# A nanobody against a Streptomycetaceae zinc ribbon protein

The binder, a 122-residue nanobody, covered a surface formed by strands and a neighbouring helix on a zinc ribbon domain-containing protein from Streptomycetaceae. The patch mixed hydrophobic and charged side chains. All structures and outcomes here are computed predictions that have not been verified by experiment.

Target sequence: MPVRYRAACPDCRASFELTPGALRLAIGASRRTTFYSFTCPECGAAVRKPAGERIVELLSGGGVSTLRLHPTTS

Starting nanobody: QVQLVESGGGSVQAGGSLRLSCAASGSVAVIVSMGWYRQAPGKQRELVAAIDRYGRTNYADFVKGRFTISRDNAKNTVYLQMNSLKPEDTAVYYCKAAEFTLDDPDYDINYWGQGTQVTVSS

Computed backbone of the complex, before any changes:
């Protein structure tokens, strides 16, 4: 059974579960450039939120597509 | 909306063994820890054993060496092997699970099973 992540949309305030395939993780050089994103399944809003170490560990360990951002090589 | 279903309880004679199972079902996201608690009549609920997502275990002093907790991550199931049972182990055993959420990443949601009776007769 694939893992599911409980999330909420800040725009429409709906709550739902997302599969790893519905999420993206971007890991930058700092905490300010490290975030996760998804499209709200209820209203279609593009959601982007900061990702701390716990979120990074649990999303990447759950198979979420991860992109490393490098300011000098982008 | 995680549901915890315990099984494996029952009655045994002192010195006997039981194996408890707890399966998490429903919309299970990321379970960061699972464990067993017990409550005897007139007593407070107490930790028996817990296991985290890295396989690290924690046992109460009164059961260390007799009980073994294990986890099957593929099935979201935790087991408690109970050997050398004593009448003092008679209690309702509850499964607990802690779920990580993106909504509040610093606060896990706790789920409890309905409990399964373990009775050890002398």
């Amino acid at each position: 059974m694939p893992v599911r992540y409980r999330a909420a949309c800040p725009d429409c305030r709906a709550s739902f579960e997302l599969t790893p395939g519905a999420l993206r993780l971007a890991i930058g050089a700092s905490r300010r450039t490290t975030f996760y994103s998804f499209t709200c399944p209820e209203c279609g809003a593009a959601v982007r939120k900061p990702a701390g170490e716990r979120i990074v560990e649990l999303l990447s360990g759950g198979g979420v597509s991860t992109l490393r951002l490098h300011p000098t090589t982008s | 909306q995680v549901q915890l279903v315990e099984s494996g309880g029952g009655s045994v004679q002192a010195g006997g063994s039981l194996r408890l199972s707890c399966a998490a079902s429903g919309s299970v996201a990321v379970i960061v820890s699972m464990g067993w608690y017990r409550q005897a009549p007139g007593k407070q609920r107490e930790l028996v054993a817990a296991i985290d997502r890295y396989g690290r275990t924690n046992y109460a002093d009164f059961v260390k060496g007799r009980f073994t907790i294990s986890r099957d991550n593929a099935k979201n199931t935790v087991y408690l092997q109970m050997n050398s049972l004593k009448p003092e182990d008679t209690a309702v055993y509850y499964c607990k699970a802690a779920e990580f959420t993106l909504d509040d990443p610093d606060y896990d949601i706790n789920y409890w099973g309905q409990g399964t009776q373990v009775t050890v007769s002398s």

Numbering is sequential along each chain, with no antibody scheme. At the start, the binder's CDR3 set L102 among target Y5, A7, L23, Y36 and L59, and F100 against target helix residues R54, I55 and L58. Binder E99 and D108 formed salt bridges with target R6 and R54, respectively. CDR1 reached both strands and helix, while CDR2 met the helix.

## The strand edge and the hydrophobic pocket

Trial 1 put V30L+P105D on the binder, and predicted affinity increased greatly relative to the start. In CDR1, V30 had rested on target V3 and Y5; the longer leucine reached target L58 and made a backbone hydrogen bond with target R4. In CDR3, D105 kept proline's contacts with target R54 and I55 and added a hydrogen bond to the I55 backbone, a typical role for aspartate near the start of a helix. Binder S27 and A29 also gained strand contacts. Either mutation could have been responsible, and both were carried forward as the running best.

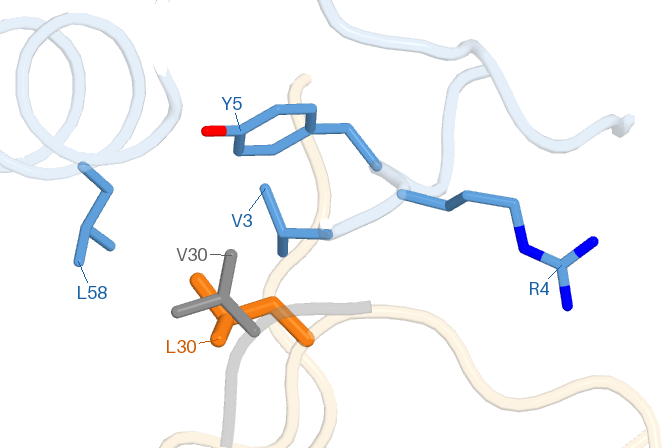
V30L beside target V3, R4, Y5 and L58, with the old side chain gray, the new one orange and target residues blue. Here and below, any dashes link polar atoms that lie close in one sampled model; the text goes by what most predictions agree on, which may be fewer bonds.

Trial 2 compared L30W+V32D+L102I with the running best, and the better predicted binder by far was the running best. The variant could not be placed reliably, so new contacts were unknown. Tryptophan may have crowded the strand edge, aspartate put a charge near target L58, and the β-branched isoleucine may have fitted the pocket around binder position 102 poorly.

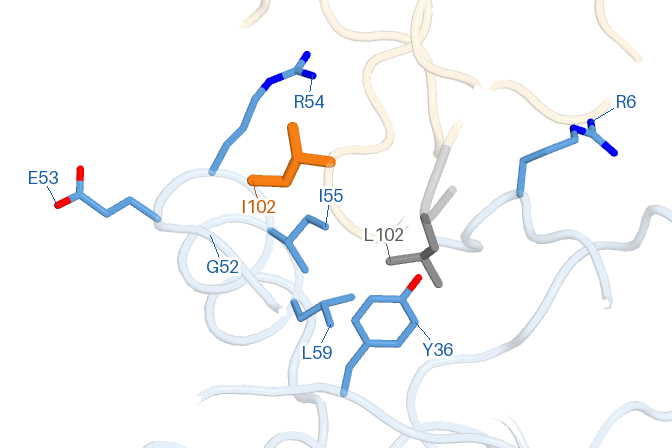
L102I, with the variant laid onto the earlier design's pose, near target R6, Y36, I55 and L59.

## CDR2 and the helix face

In trial 3, the binder carrying R56N+F100L showed a large predicted loss of affinity against the running best. No dependable binding mode emerged. Binder F100 had lain against target Y5, I55 and L58, and leucine offered less surface. R56, in CDR2, had no stable target contact to lose, but this trial could not separate the two mutations.

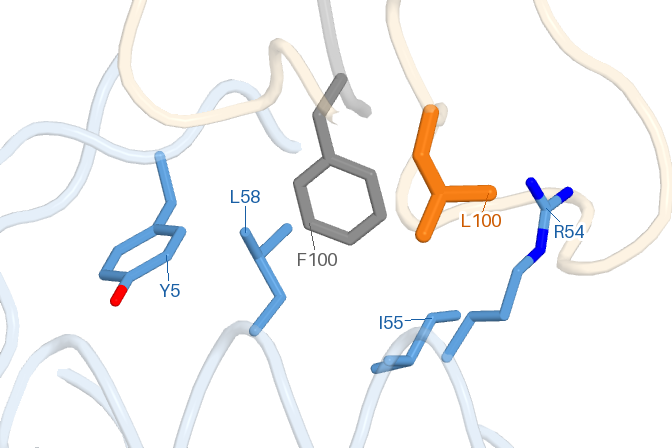
F100L near target Y5, R54, I55 and L58.

Trial 4 checked F100L+T101V in silico, and it looked like a wash. Binder L100 kept target I55 and L58 but lost Y5, while V101 only grazed target R6, where threonine had packed. The binder shifted, its CDR1 trading contacts with target Y5 and R6 for R4. The ring at position 100 thus seemed dispensable here, casting suspicion on R56N in trial 3. The running best was unchanged.

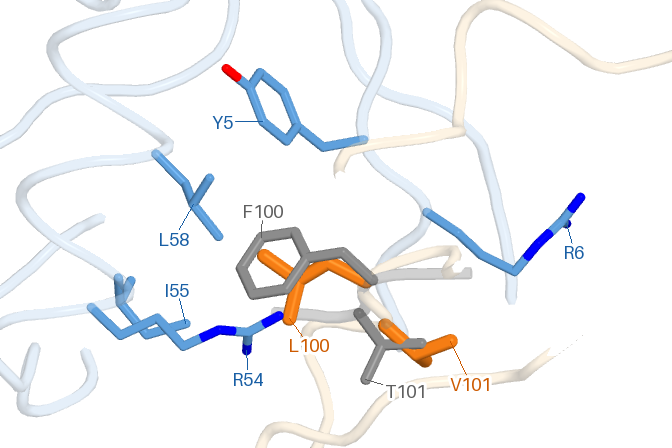
F100L+T101V near target Y5, R6, R54, I55 and L58.

## The CDR3 core and its surroundings

Trial 5 introduced F100Y+L102F+I109V; computed affinity decreased sharply relative to the running best, with no credible complex. Binder L102 had occupied the hydrophobic pocket while its backbone bonded to target R6 and Y36, so a rigid ring may have disturbed both packing and pairing. The added hydroxyl at 100 could also have mattered, as could shortening I109, which had only brushed target R6.

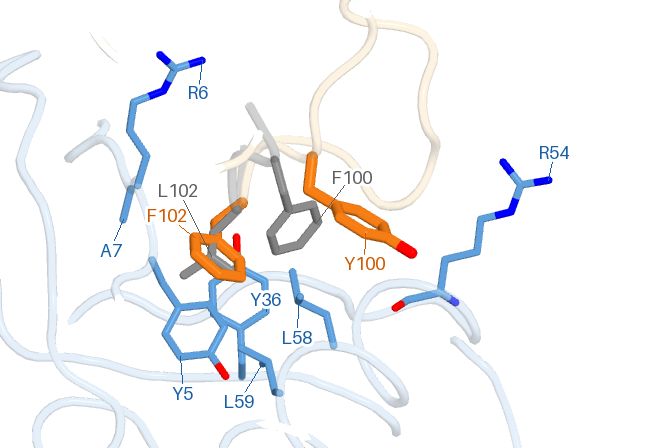
F100Y+L102F among target Y5, R6, A7, Y36, L58 and L59.

In trial 6, between the running best and A29L+L30D+D103E, the prediction strongly favored the running best. The variant's placement was uncertain. Binder A29 had sat against target Y5 and R6, perhaps with little room for leucine. L30D put a charge where leucine had touched target L58, and D103E lengthened a side chain that already formed a salt bridge with target K49.

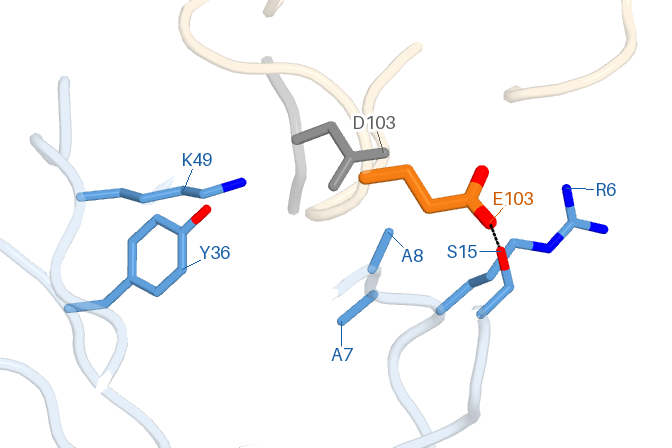
D103E near target R6, A8, Y36 and K49.

With S33T+R56N in trial 7, the binder showed a steep loss of predicted affinity and no reliable placement. Neither S33 in CDR1 nor R56 in CDR2 had consistently touched the target, so contacts did not explain the result. R56N had now appeared in two large losses, suggesting an indirect role for the arginine, though it was never changed alone.

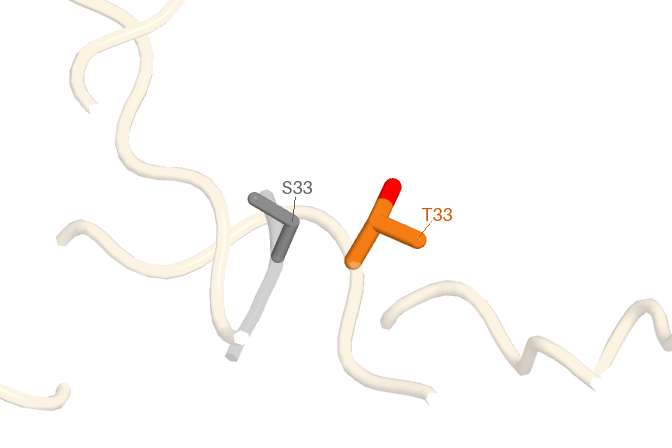
S33T, with no target residue close enough to be drawn.

Trial 8 modelled F100L+L102F+D103N, which looked like a major downgrade. No clear bound structure resulted. Asparagine removed the charge that binder D103 had paired with target K49, and phenylalanine again may have overfilled the pocket. Because F100L had been tolerated in trial 4, these two were the likelier causes.

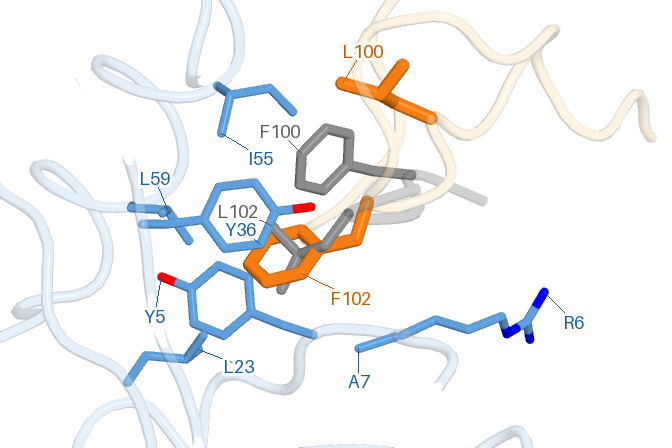
F100L+L102F among target Y5, A7, L23, Y36, I55 and L59.

Trial 9 placed R53L+F100L+T101V on the binder; predicted affinity increased relative to the running best. In CDR2, R53 had packed against target L58, which leucine only skimmed. Binder L100 held target I55 and L58, and V101 lightly touched target R6. Elsewhere, binder L102 lost target L59 but gained a backbone hydrogen bond with target A8, while binder Y54 and D106 gained packing on target E57 and I55, respectively.

Only R53L distinguished this variant from trial 4, so it accounted for the gain in this background. Since leucine itself touched so little, removing the long, charged arginine may have let neighbouring residues settle. All three mutations were carried forward.

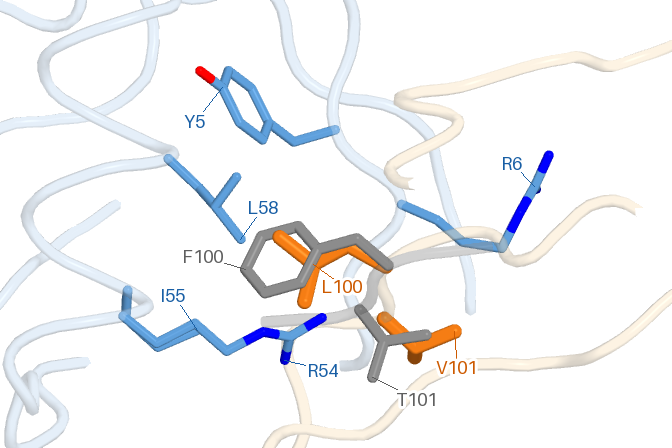
F100L+T101V beside target Y5, R6, R54, I55 and L58.

## CDR1 and CDR3 across the strands and helix

Trial 10 set S27N+L30G against the new running best, and the running best was much the better predicted binder. Binder S27 had hydrogen-bonded to target R6 and E17, whereas asparagine scarcely reached either. Glycine lost L30's packing on target Y5 and L58 and its backbone bond with target R4, suggesting that the side chain helped hold the loop in place. New helix contacts from binder Y54 did not compensate.

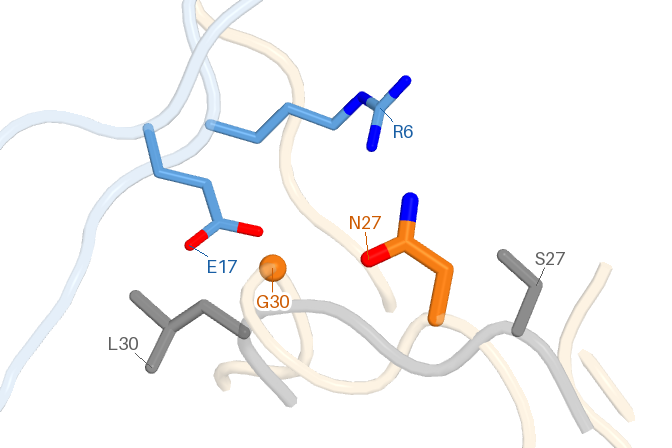
S27N+L30G near target R6 and E17, with the old binder laid onto the new pose.

In trial 11, the binder carrying V28L+L100P+V101D showed a large computed loss of affinity and could not be positioned with confidence. Binder V28 and V101 had made only glancing contacts, while L100 had covered target I55 and L58. Proline may have distorted the backbone leading into binder L102, and an aspartate near target R6 was not enough to rescue the variant.

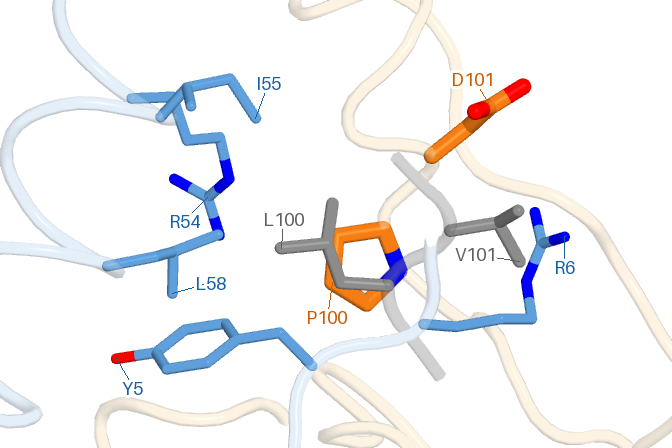
L100P+V101D near target Y5, R6, R54, I55 and L58.

Trial 12 checked V32W+D104Q+D105W in silico; it looked like a downgrade. Binder W32 kept target L58 and added target R54, and binder R56 gained a salt bridge with target E57. Q104 and W105 only grazed target K49. The aspartates they replaced had done little directly, D105 no longer having any steady contact. The contacts did not explain the loss, though removing two negative charges near a basic region may have contributed.

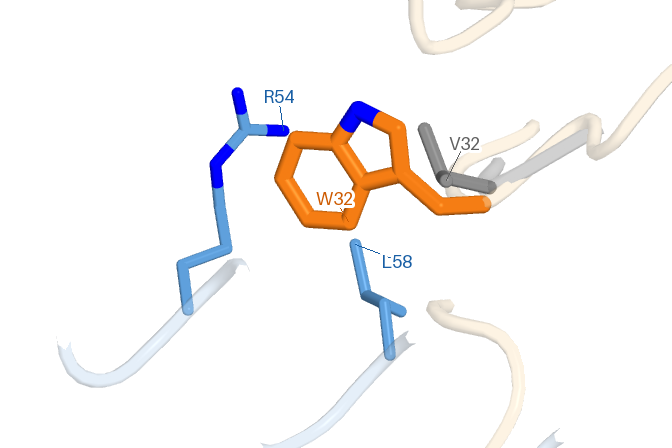
V32W beside target R54 and L58.

Trial 13 made S27G+V32L+D103A, and predicted affinity fell far below that of the running best. Glycine gave up the hydrogen bonds to target R6 and E17, and L32 leaned on target R54 instead of L58. A103 found target Y36 and F38 and packed on K49, but lost aspartate's contact with target A8 and the backbone hydrogen bond to K49. Binder A29, L100 and D106 also lost packing, which gains at L53 and V101 apparently could not offset.

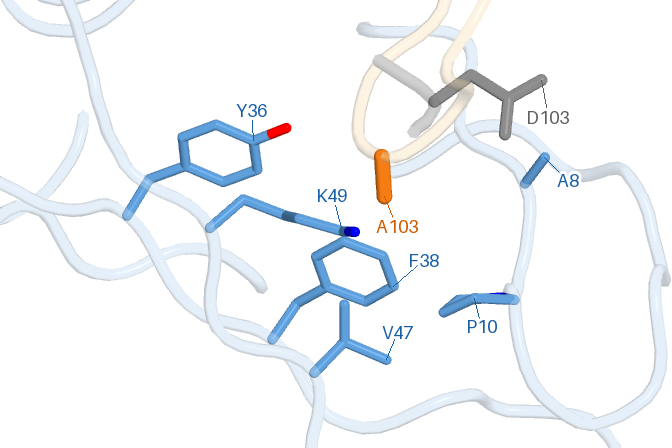
D103A near target A8, P10, Y36, F38 and K49.

In trial 14, of the running best and L100V+D105N, the better predicted binder was the running best. The shorter valine retained target L58 but no longer reached I55. Binder position 105 had no stable contact before or after, so lost helix packing was the simplest explanation, although a charge effect remained possible.

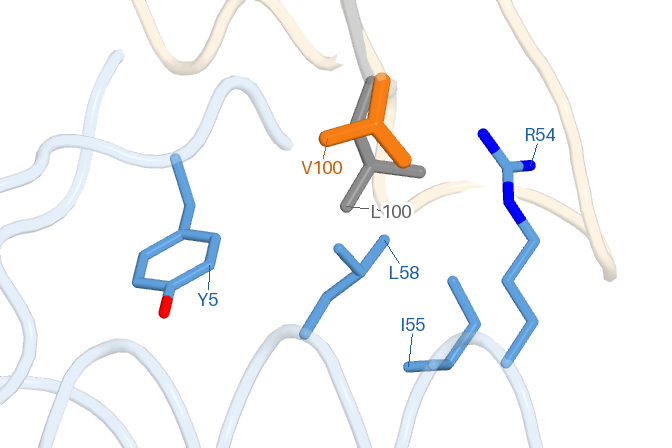
L100V near target Y5, R54, I55 and L58.

Compared with the running best, the binder carrying L30I+L100F in trial 15 showed a large loss of modelled affinity. I30 kept the backbone bond with target R4 and packing on Y5, but exchanged target L58 for V3. F100 touched more than leucine had, adding target Y5 and R54. Isoleucine packed like the starting valine, also β-branched, suggesting that reaching target L58 mattered, but the restored ring could have shared the blame.

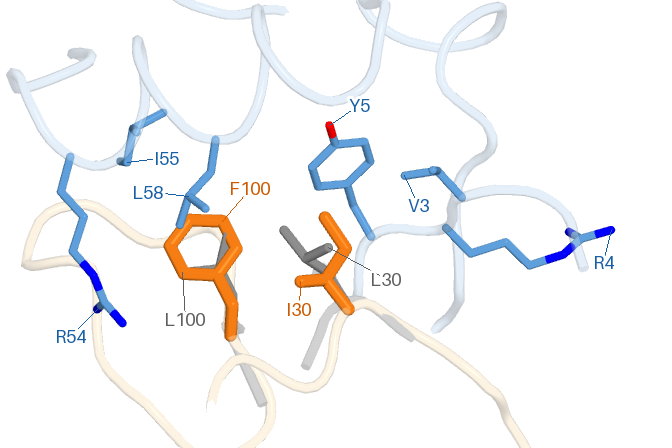
L30I+L100F among target V3, R4, Y5, R54, I55 and L58.

## The acidic residues of CDR3

Trial 16 evaluated L30M+D104N+D106V computationally, and it looked like a severe downgrade, without a trustworthy complex. Binder D106 had hydrogen-bonded to target Y36, which a valine side chain cannot do. D104N removed another charge near target K49, and flexible methionine may have fitted against target Y5 and L58 less snugly than leucine.

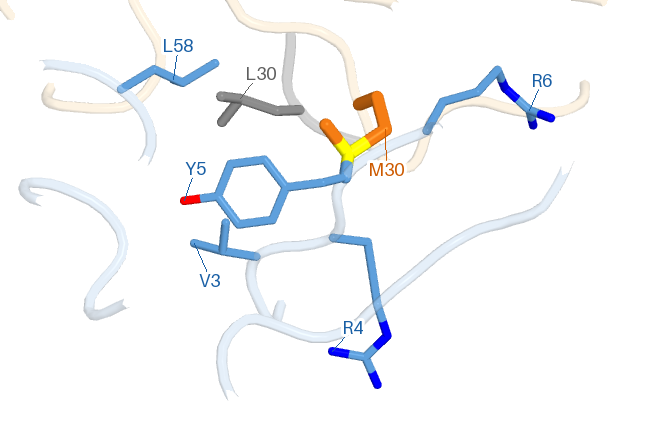
L30M near target V3, R4, Y5, R6 and L58.

Trial 17 put E99D+L102F on the binder; predicted affinity dropped steeply relative to the running best, and the binding mode was unresolved. Shortening E99 may have strained its salt bridge with target R6. Phenylalanine replaced a leucine that filled the pocket and paired with the backbone of target R6 and A8. Every variant containing L102F fared far worse, although each carried other mutations too.

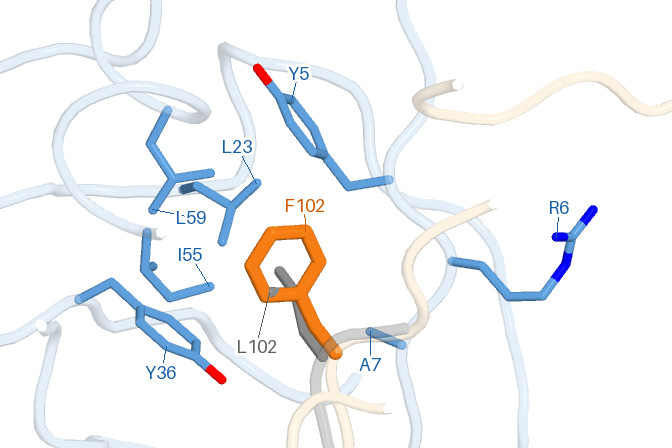
L102F among target Y5, A7, L23, Y36, I55 and L59.

## The whole interface

The best design came from trial 9 and carried V30L+R53L+F100L+T101V+P105D. It was predicted to bind far better than the start, with moderate confidence in the modelled interface.

Final nanobody: QVQLVESGGGSVQAGGSLRLSCAASGSVALIVSMGWYRQAPGKQRELVAAIDLYGRTNYADFVKGRFTISRDNAKNTVYLQMNSLKPEDTAVYYCKAAELVLDDDDYDINYWGQGTQVTVSS

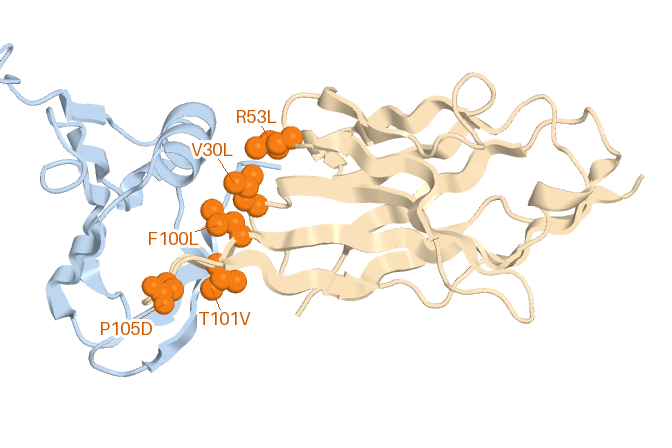
The whole final complex, with the target pale blue, the binder pale orange and side chains that differ from the start as orange spheres.

The predictions favored three binder leucines: L102 in the pocket of target Y5, A7, L23, Y36 and I55; L100 on target I55 and L58; and L30 spanning target Y5 and L58. Backbone hydrogen bonds from positions 30 and 102 tied the loops to target R4, R6 and A8. Around this core, the favored design paired binder S27 with target E17, and the binder's acidic E99, D106 and D108 with target R6, Y36 and R54, respectively. In CDR2, leucine was preferred to arginine at 53, and keeping R56 looked prudent.

The predictions disfavored variants with aromatic or β-branched residues at binder position 102, valine or proline at 100, replacements for S27, L30 or V32, or fewer acidic residues in CDR3. These warnings came from combined mutations, so individual blame remained uncertain. Overall, well-fitted aliphatic side chains and intact hydrogen bonds fared better than added bulk, even when that bulk touched more of the target.